Biochemist: How does a small helical protein grip a surface that mixes charged side chains, which favor water, with aromatic rings, which favor burial? Our target is a GCN5-related N-acetyltransferase from Cyanophyceae, and our binder is a 63-residue minibinder.

The target sequence is: MDSARIAICWVNWDIEPENFLCKLDQQMVMKNYYQDFLIRDWVQSDRTRAAEVISYVLSEYGLGWEPKGADRDVLRVEECYLATGGEFWVIEHQSQLVGTGAYYPIQRGEKAVEIRKMYLLPSIRGLGLGKYLLQQLEAAIAERGFEQIWIETASVLVEAVKLYESNGYTPATGVETIRCDRVYFKSLVNGH

The starting binder sequence is: MKKRKLSKKERKEQTIEDIIDETELHIEVHRRAKASGWATEEQLQEMINMFLKWLKKQLKKLQ

Computed backbone of the complex, before any changes:
Amino acid sequence: MDSARIAICWVNWDIEPENFLCKLDQQMVMKNYYQDFLIRDWVQSDRTRAAEVISYVLSEYGLGWEPKGADRDVLRVEECYLATGGEFWVIEHQSQLVGTGAYYPIQRGEKAVEIRKMYLLPSIRGLGLGKYLLQQLEAAIAERGFEQIWIETASVLVEAVKLYESNGYTPATGVETIRCDRVYFKSLVNGH
Amino acid sequence: MKKRKLSKKERKEQTIEDIIDETELHIEVHRRAKASGWATEEQLQEMINMFLKWLKKQLKKLQ
């Protein structure tokens, strides 16, 4: 039992943590290593540093940090991910946050999720960590019973585009995020 | 160094923006929680009740 991980939901609504949607933090369902990198569940104390990591990577590619738009979910992880049945992970190296990866359910098809916020700091790229993170997200998504994965991205994020295309994602239409100009799709259910 | 105190007009404008932002967030979160099957109907109703309680508190600031 880990009472120190009781989730605080709905920060802006001054809502007490009751029997509501707070059980995910208590279970600590993600904790894996890739080399010296720890991939684990986001917790509330990660909010500021995770936002800094994402903002830093966005700026590297000339993209803006949009806390009232495309990046509101990073400031509202409890509401956007934990309360909707999604997951938000962080990556630690030597006790520092160096990356993120997340998904949440969407109504775009049958049992679908969107993978979001896959960002790694420049210093840790080229080690296979991005592919490993994507594979771990896919495994968690499948284990939760979801069948379809959608990813929206900006084409200037050339490493992300290459990663998705080389891991079985195919182009689709209907980009919904203003900052993004590509959408990818993958079915986890083989037509066997 | 003291925080700048917002005027009465500025506080009302901030409250209105907070209502709009939180309403949009609530609708999106409710839709996703329902679609995923993550939340029971009872939990979905509790989300609405909590949001309405918060909303009433914000509307009183505009009086």

Structural biologist: We can compare a ranked series of variants, judging each against the parent, meaning the best design so far. The structures are computed and every effect on binding is predicted from them, with nothing measured.

Biochemist: The first step pairs Glu24Ala with Leu25Asn in the binder's first helix. What happens?

Structural biologist: Predicted binding is greatly reduced. In the parent, Leu25 rests against target Arg72, Arg76 and Glu79, while Glu24 has no stable partner. The variant cannot be placed reliably. Leucine may suit the hydrocarbon stems of those charged residues, but the two edits cannot be judged separately.

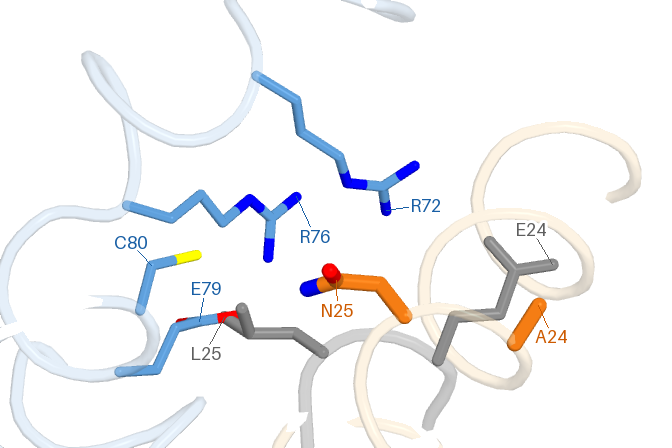
Leu25Asn and Glu24Ala near target Arg72, Arg76 and Glu79, with old side chains gray, new ones orange and target residues blue. These views use one predicted model apiece and draw its polar contacts as dashes; only those that persist from model to model count as bonds in the text.

Biochemist: What about Trp54Ile, in the second helix?

Structural biologist: The predicted effect is negative. The parent's tryptophan lies against target Trp13 and hydrogen-bonds to the backbone of target Asn12. Isoleucine has neither a ring nor a side-chain donor, which may explain the result, although its position is uncertain.

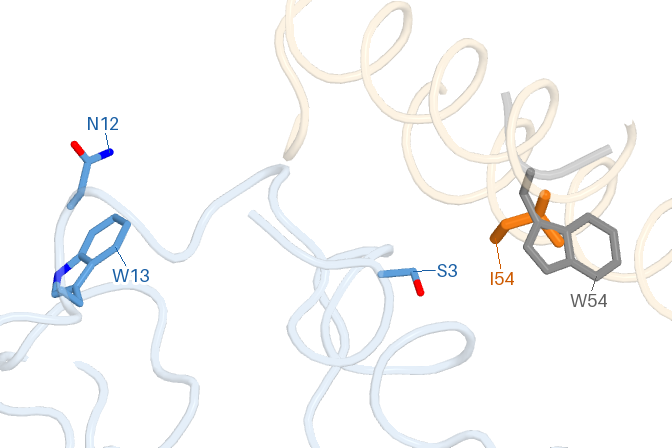
Trp54Ile beside target Asn12 and Trp13.

Biochemist: And Trp54Phe?

Structural biologist: Predicted affinity decreases again, with no dependable binding geometry. Phenylalanine is aromatic, so a ring alone seems insufficient. The indole's larger surface, its NH group, or both probably matter.

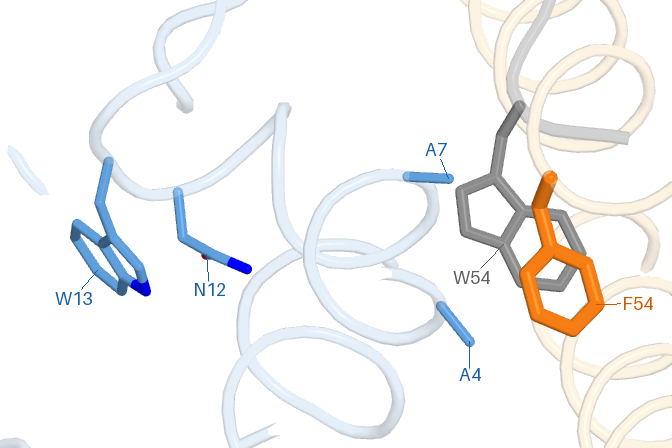
Trp54Phe with target Ala4, Ala7, Asn12 and Trp13.

Biochemist: Back in the first helix, how does Glu22Leu fare?

Structural biologist: It is predicted to be very damaging. Binder Glu22 forms a salt bridge with target Arg76, and both touches and hydrogen-bonds to target Asn12 and Trp13. The variant's placement is unresolved, but a leucine side chain could supply none of those polar bonds.

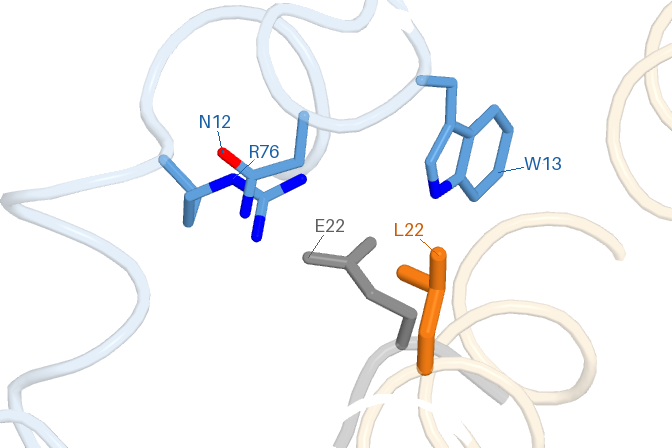
Glu22Leu overlaid on the parent's pose, with target Asn12, Trp13 and Arg76.

Biochemist: What does Val29Tyr do, two turns along?

Structural biologist: Predicted affinity decreases sharply. The parent's valine nestles among target Trp10, Glu79 and Thr84. Tyrosine may be too bulky for that space, though there is no trustworthy arrangement to confirm crowding.

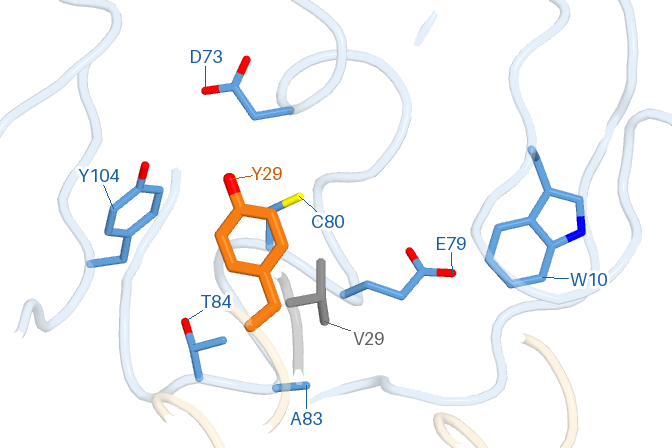
Val29Tyr among target Trp10, Glu79, Cys80 and Thr84.

Biochemist: And Leu25Arg?

Structural biologist: The predicted effect is strongly negative, and the docking is uncertain. The edit puts a positive charge where leucine meets target Arg72 and Arg76, so repulsion is plausible despite nearby target Glu79. Both replacements of this leucine fit a preference for a nonpolar side chain.

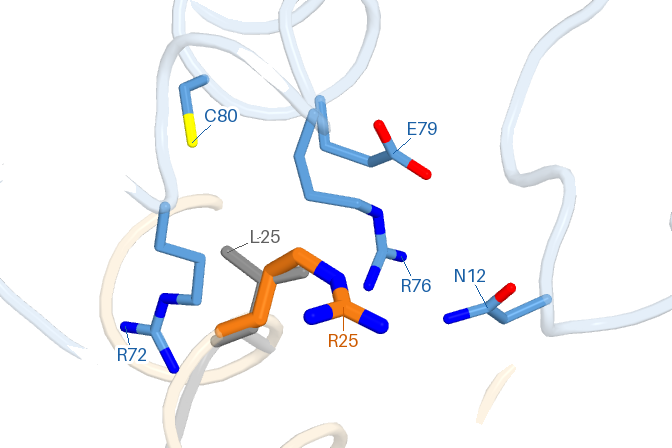
Leu25Arg superimposed on the parent's pose, near target Arg72, Arg76 and Glu79.

Biochemist: How does Glu22Gln compare with the parent?

Structural biologist: Predicted binding is greatly reduced, with no reliable model of the complex. Glutamine keeps glutamate's approximate shape and can still hydrogen-bond, but it is neutral. Together with the leucine result, this suggests that the charge facing target Arg76 is what counts.

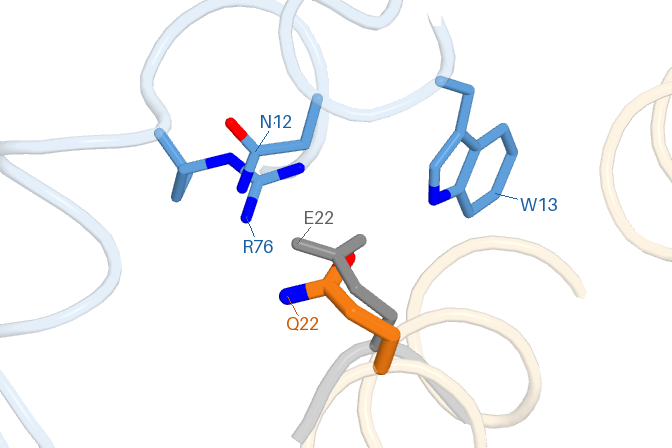
Glu22Gln laid over the parent's pose, with target Asn12, Trp13 and Arg76.

Biochemist: What comes of combining Met50Phe and Trp54Ile in the second helix?

Structural biologist: The pair is predicted to be damaging. In the parent, methionine contacts target Ile15 and tryptophan engages target Asn12 and Trp13; the new contacts are unclear. Trp54Ile is already unfavorable alone, so phenylalanine offers no evident rescue.

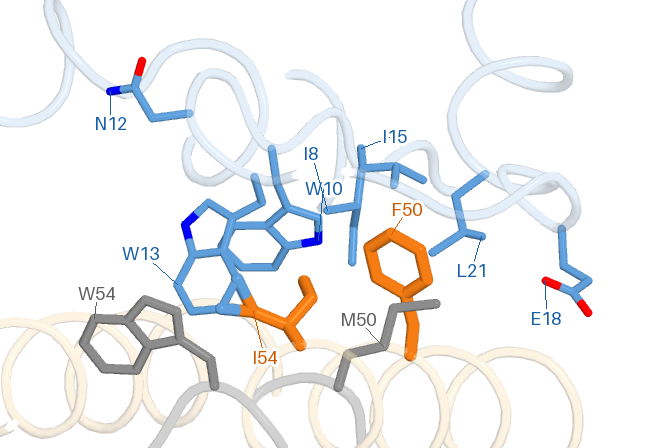
Met50Phe and Trp54Ile near target Asn12, Trp13 and Ile15.

Biochemist: And Met50Trp by itself?

Structural biologist: Predicted affinity decreases steeply. A rigid indole may not fit where flexible methionine meets target Ile15, though the variant's geometry is too uncertain to tell. The starting design is still the parent.

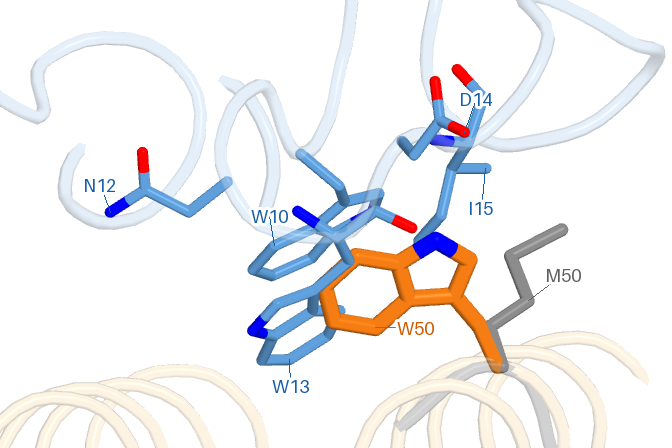
Met50Trp overlaid on the parent's pose, beside target Trp10, Trp13 and Ile15.

Biochemist: What about Arg32Tyr, in the first helix?

Structural biologist: It is predicted to be highly damaging. Binder Arg32 lies along target Thr84 and Tyr104, hydrogen-bonding to that tyrosine and to the backbone of target Pro105. No convincing pose emerges for the variant, but tyrosine probably cannot match arginine's flexible reach and multiple donors.

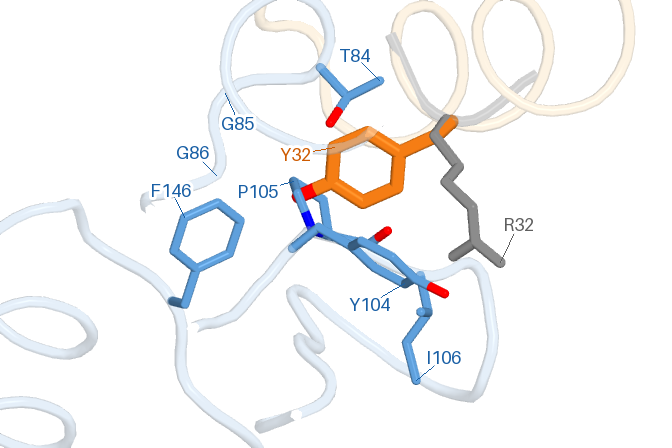
Arg32Tyr placed on the parent's pose, with target Thr84, Tyr104 and Pro105.

Biochemist: And next door, Arg31Tyr?

Structural biologist: Predicted binding is improved, and this variant becomes the parent. Arginine only grazes target Gln107, whereas tyrosine settles against it, perhaps because a flat ring offers that loop residue a better surface. Elsewhere, binder Glu17 gains a salt bridge with target Lys68, and binder Ser36 meets target Phe146.

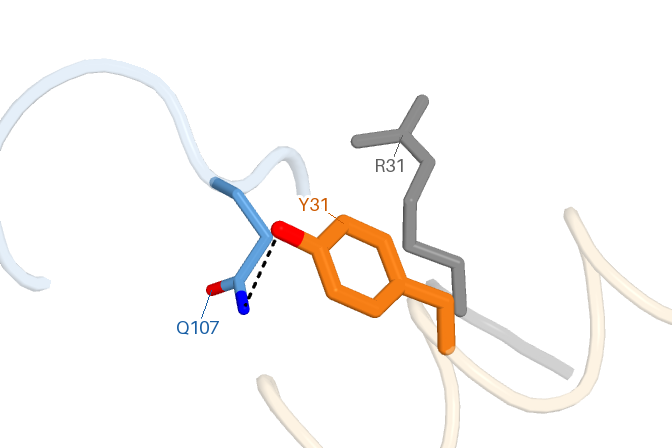
Arg31Tyr beside target Gln107.

Biochemist: What does Lys53Thr do in the second helix?

Structural biologist: Predicted binding is essentially unchanged. Neither side chain holds a lasting contact with the target, and binder Ser36 leaves target Phe146 at no apparent cost. The parent keeps its lysine.

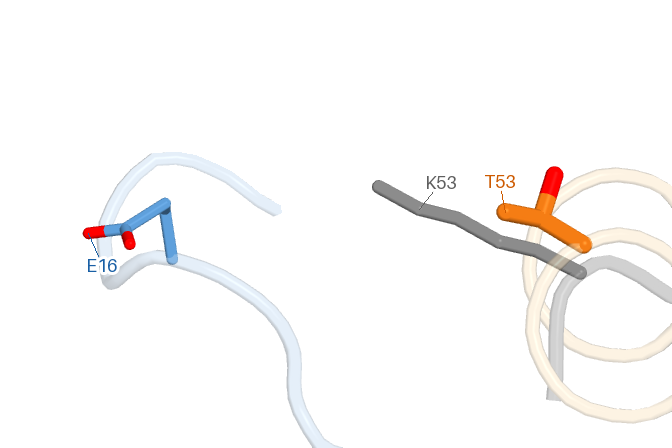
Lys53Thr with target Glu16.

Biochemist: How about Asp21Gln with Tyr31Thr, both in the first helix?

Structural biologist: The predicted effect is negative. Binder Asp21 has a backbone hydrogen bond with target Arg72, which glutamine merely brushes, and threonine hardly reaches target Gln107. The binder also loses its Glu17 salt bridge and its contact with target Phe146. Either edit could be responsible, and neither is kept.

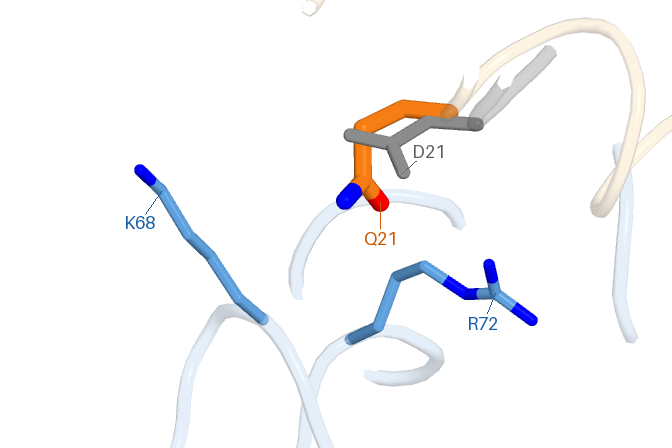
Asp21Gln near target Lys68 and Arg72.

Biochemist: What follows from Gln43Asn and Glu46Gln, in the second helix?

Structural biologist: Predicted affinity decreases, so the parent stays. Binder Gln43 skims target Ile8 and Leu21, and binder Glu46 leans on that same isoleucine; neither replacement maintains contact. Binder Phe51 also parts from target Trp13, and binder Ser36 from target Phe146. Lost packing may explain the combined effect.

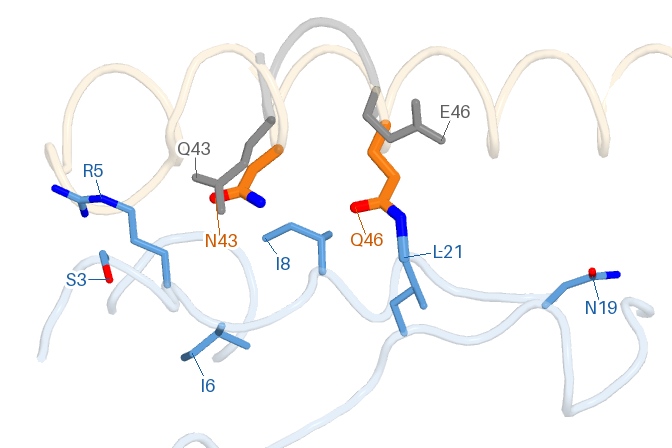
Gln43Asn and Glu46Gln near target Ile8 and Leu21.

Biochemist: And Val29Asn, in the first helix?

Structural biologist: Predicted binding is greatly reduced. In this parent, valine sits against target Glu79 and Thr84. Asparagine may shed water there without finding compensating hydrogen bonds, but the variant has no well-defined pose in which to check that.

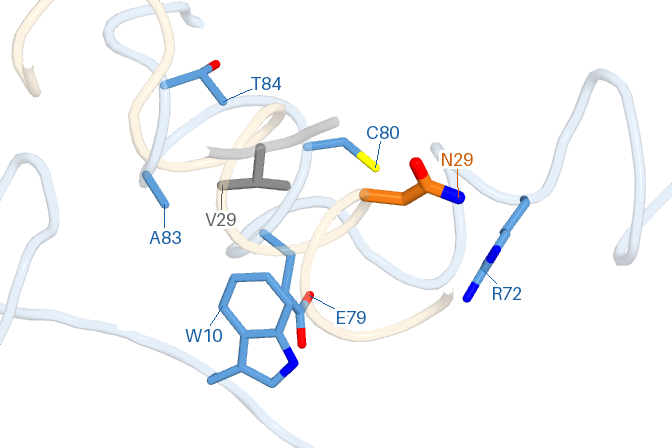
Val29Asn superimposed on the parent's pose, with target Glu79, Cys80 and Thr84.

Biochemist: What about Ala39Tyr, in the loop between the binder's helices?

Structural biologist: Predicted affinity increases greatly, making this the new parent. Alanine has no steady partner, whereas tyrosine hydrogen-bonds to the backbone of target Ala83, plausibly anchoring the loop through its longer reach.

The binder also shifts. Its Asp21 gains a salt bridge with target Lys68, and its Ala35 meets target Pro105 and Ile106. In exchange, its Arg32 stops resting on target Pro105, and its Ser36 loses target Phe146 and a hydrogen bond to the backbone of target Thr84. The benefit may reflect this whole rearrangement.

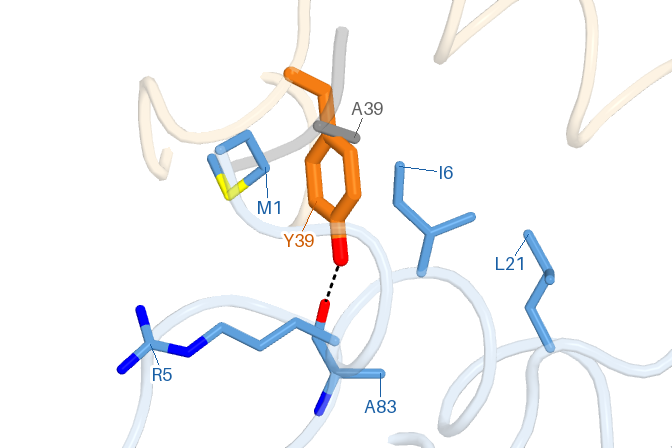
Ala39Tyr with target Arg5, Leu21 and Ala83.

Biochemist: The next step combines Val29Asn and Tyr31Gln. What is the result?

Structural biologist: The pair is predicted to be advantageous, and both edits are carried forward. The pose moves again, and binder Asn29 contacts target Cys80 and Thr84, where valine meets Glu79 and Thr84. Binder Gln31 stays against target Gln107, though without the backbone hydrogen bond that tyrosine has in the parent.

These contacts do not clearly explain the gain. Val29Asn alone is predicted to be very damaging in the previous parent, so its effect seems to depend on context, perhaps on binder Tyr39, Gln31 or the altered pose. Neither edit can take sole credit.

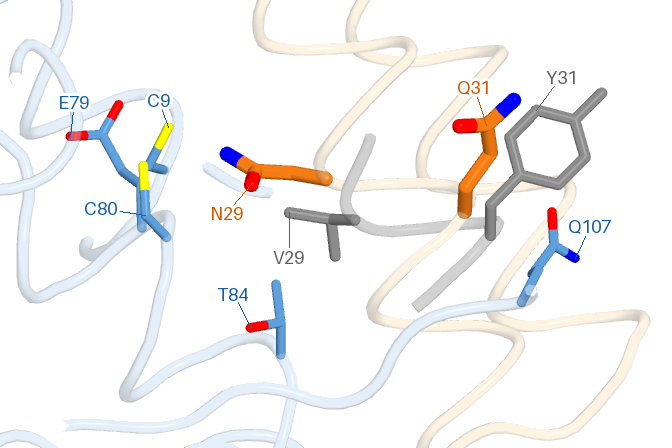
Val29Asn and Tyr31Gln with target Glu79, Cys80, Thr84 and Gln107.

Biochemist: And Met50Val, in the second helix?

Structural biologist: It is predicted to be tolerated, with no clear gain, so methionine stays. In this parent, methionine only just reaches target Ile8, while valine lies against target Trp10 in a shifted pose. One modest nonpolar contact may substitute for another.

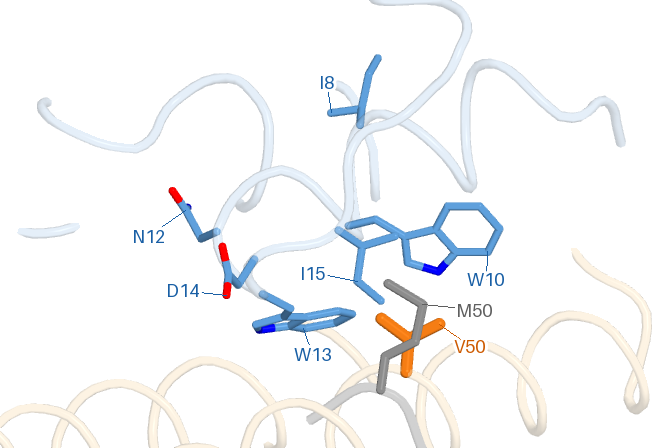
Met50Val near target Ile8, Trp10 and Trp13.

Biochemist: Which design ranks best overall?

Structural biologist: The one carrying Val29Asn, Arg31Gln and Ala39Tyr relative to the start. Its predicted binding is greatly improved, and its interface is modelled with confidence.

Its sequence is: MKKRKLSKKERKEQTIEDIIDETELHIENHQRAKASGWYTEEQLQEMINMFLKWLKKQLKKLQ

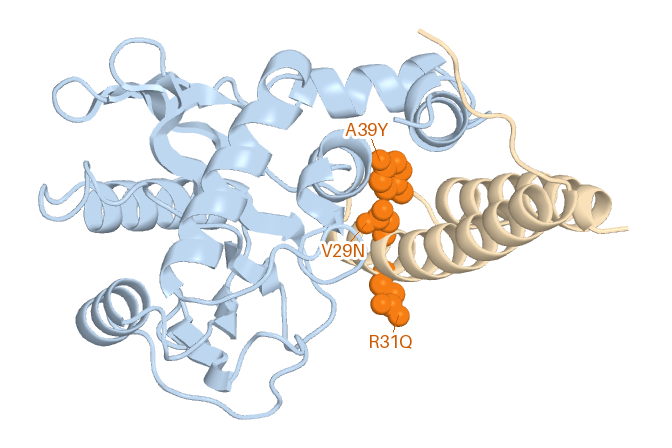
The whole final complex, with the target pale blue, the binder pale orange and side chains that differ from the start as orange spheres.

Biochemist: So what does this target want from a binder?

Structural biologist: The predictions favor a first helix that presents acidic side chains to the target's basic ones. In the final model, binder Glu17 and Asp21 pair with target Lys68, binder Asp18 and Glu22 with target Arg5, and binder Glu24 and Glu28 with target Arg72. The case for charge is clearest at binder Glu22, which also pairs with target Arg76. Amid these charges, nonpolar binder Leu25 rests on target Arg72 and Arg76.

Farther along, the models favor binder Arg32 bonding to target Tyr104, and a tyrosine at binder position 39 reaching the backbone of target Ala83 and lying against target Lys23. Binder Gln31, Ala35 and Ser36 cover the target from Pro105 to Gln107, and binder Trp38 meets target Gly85 and Arg144. Tryptophan is preferred at binder position 54, although that comparison comes from the starting pose and its final partner is target Ile8. Binder position 29 seems to need a compact residue, with asparagine favored only alongside Gln31 and Tyr39.

On the binder, the predictions argue against neutralizing Glu22, making Leu25 polar or positive, and putting tyrosine at 29 or 32 or tryptophan at 50. They also favor reconsidering an edit once the pose has moved, because the same side chain may then meet different neighbors.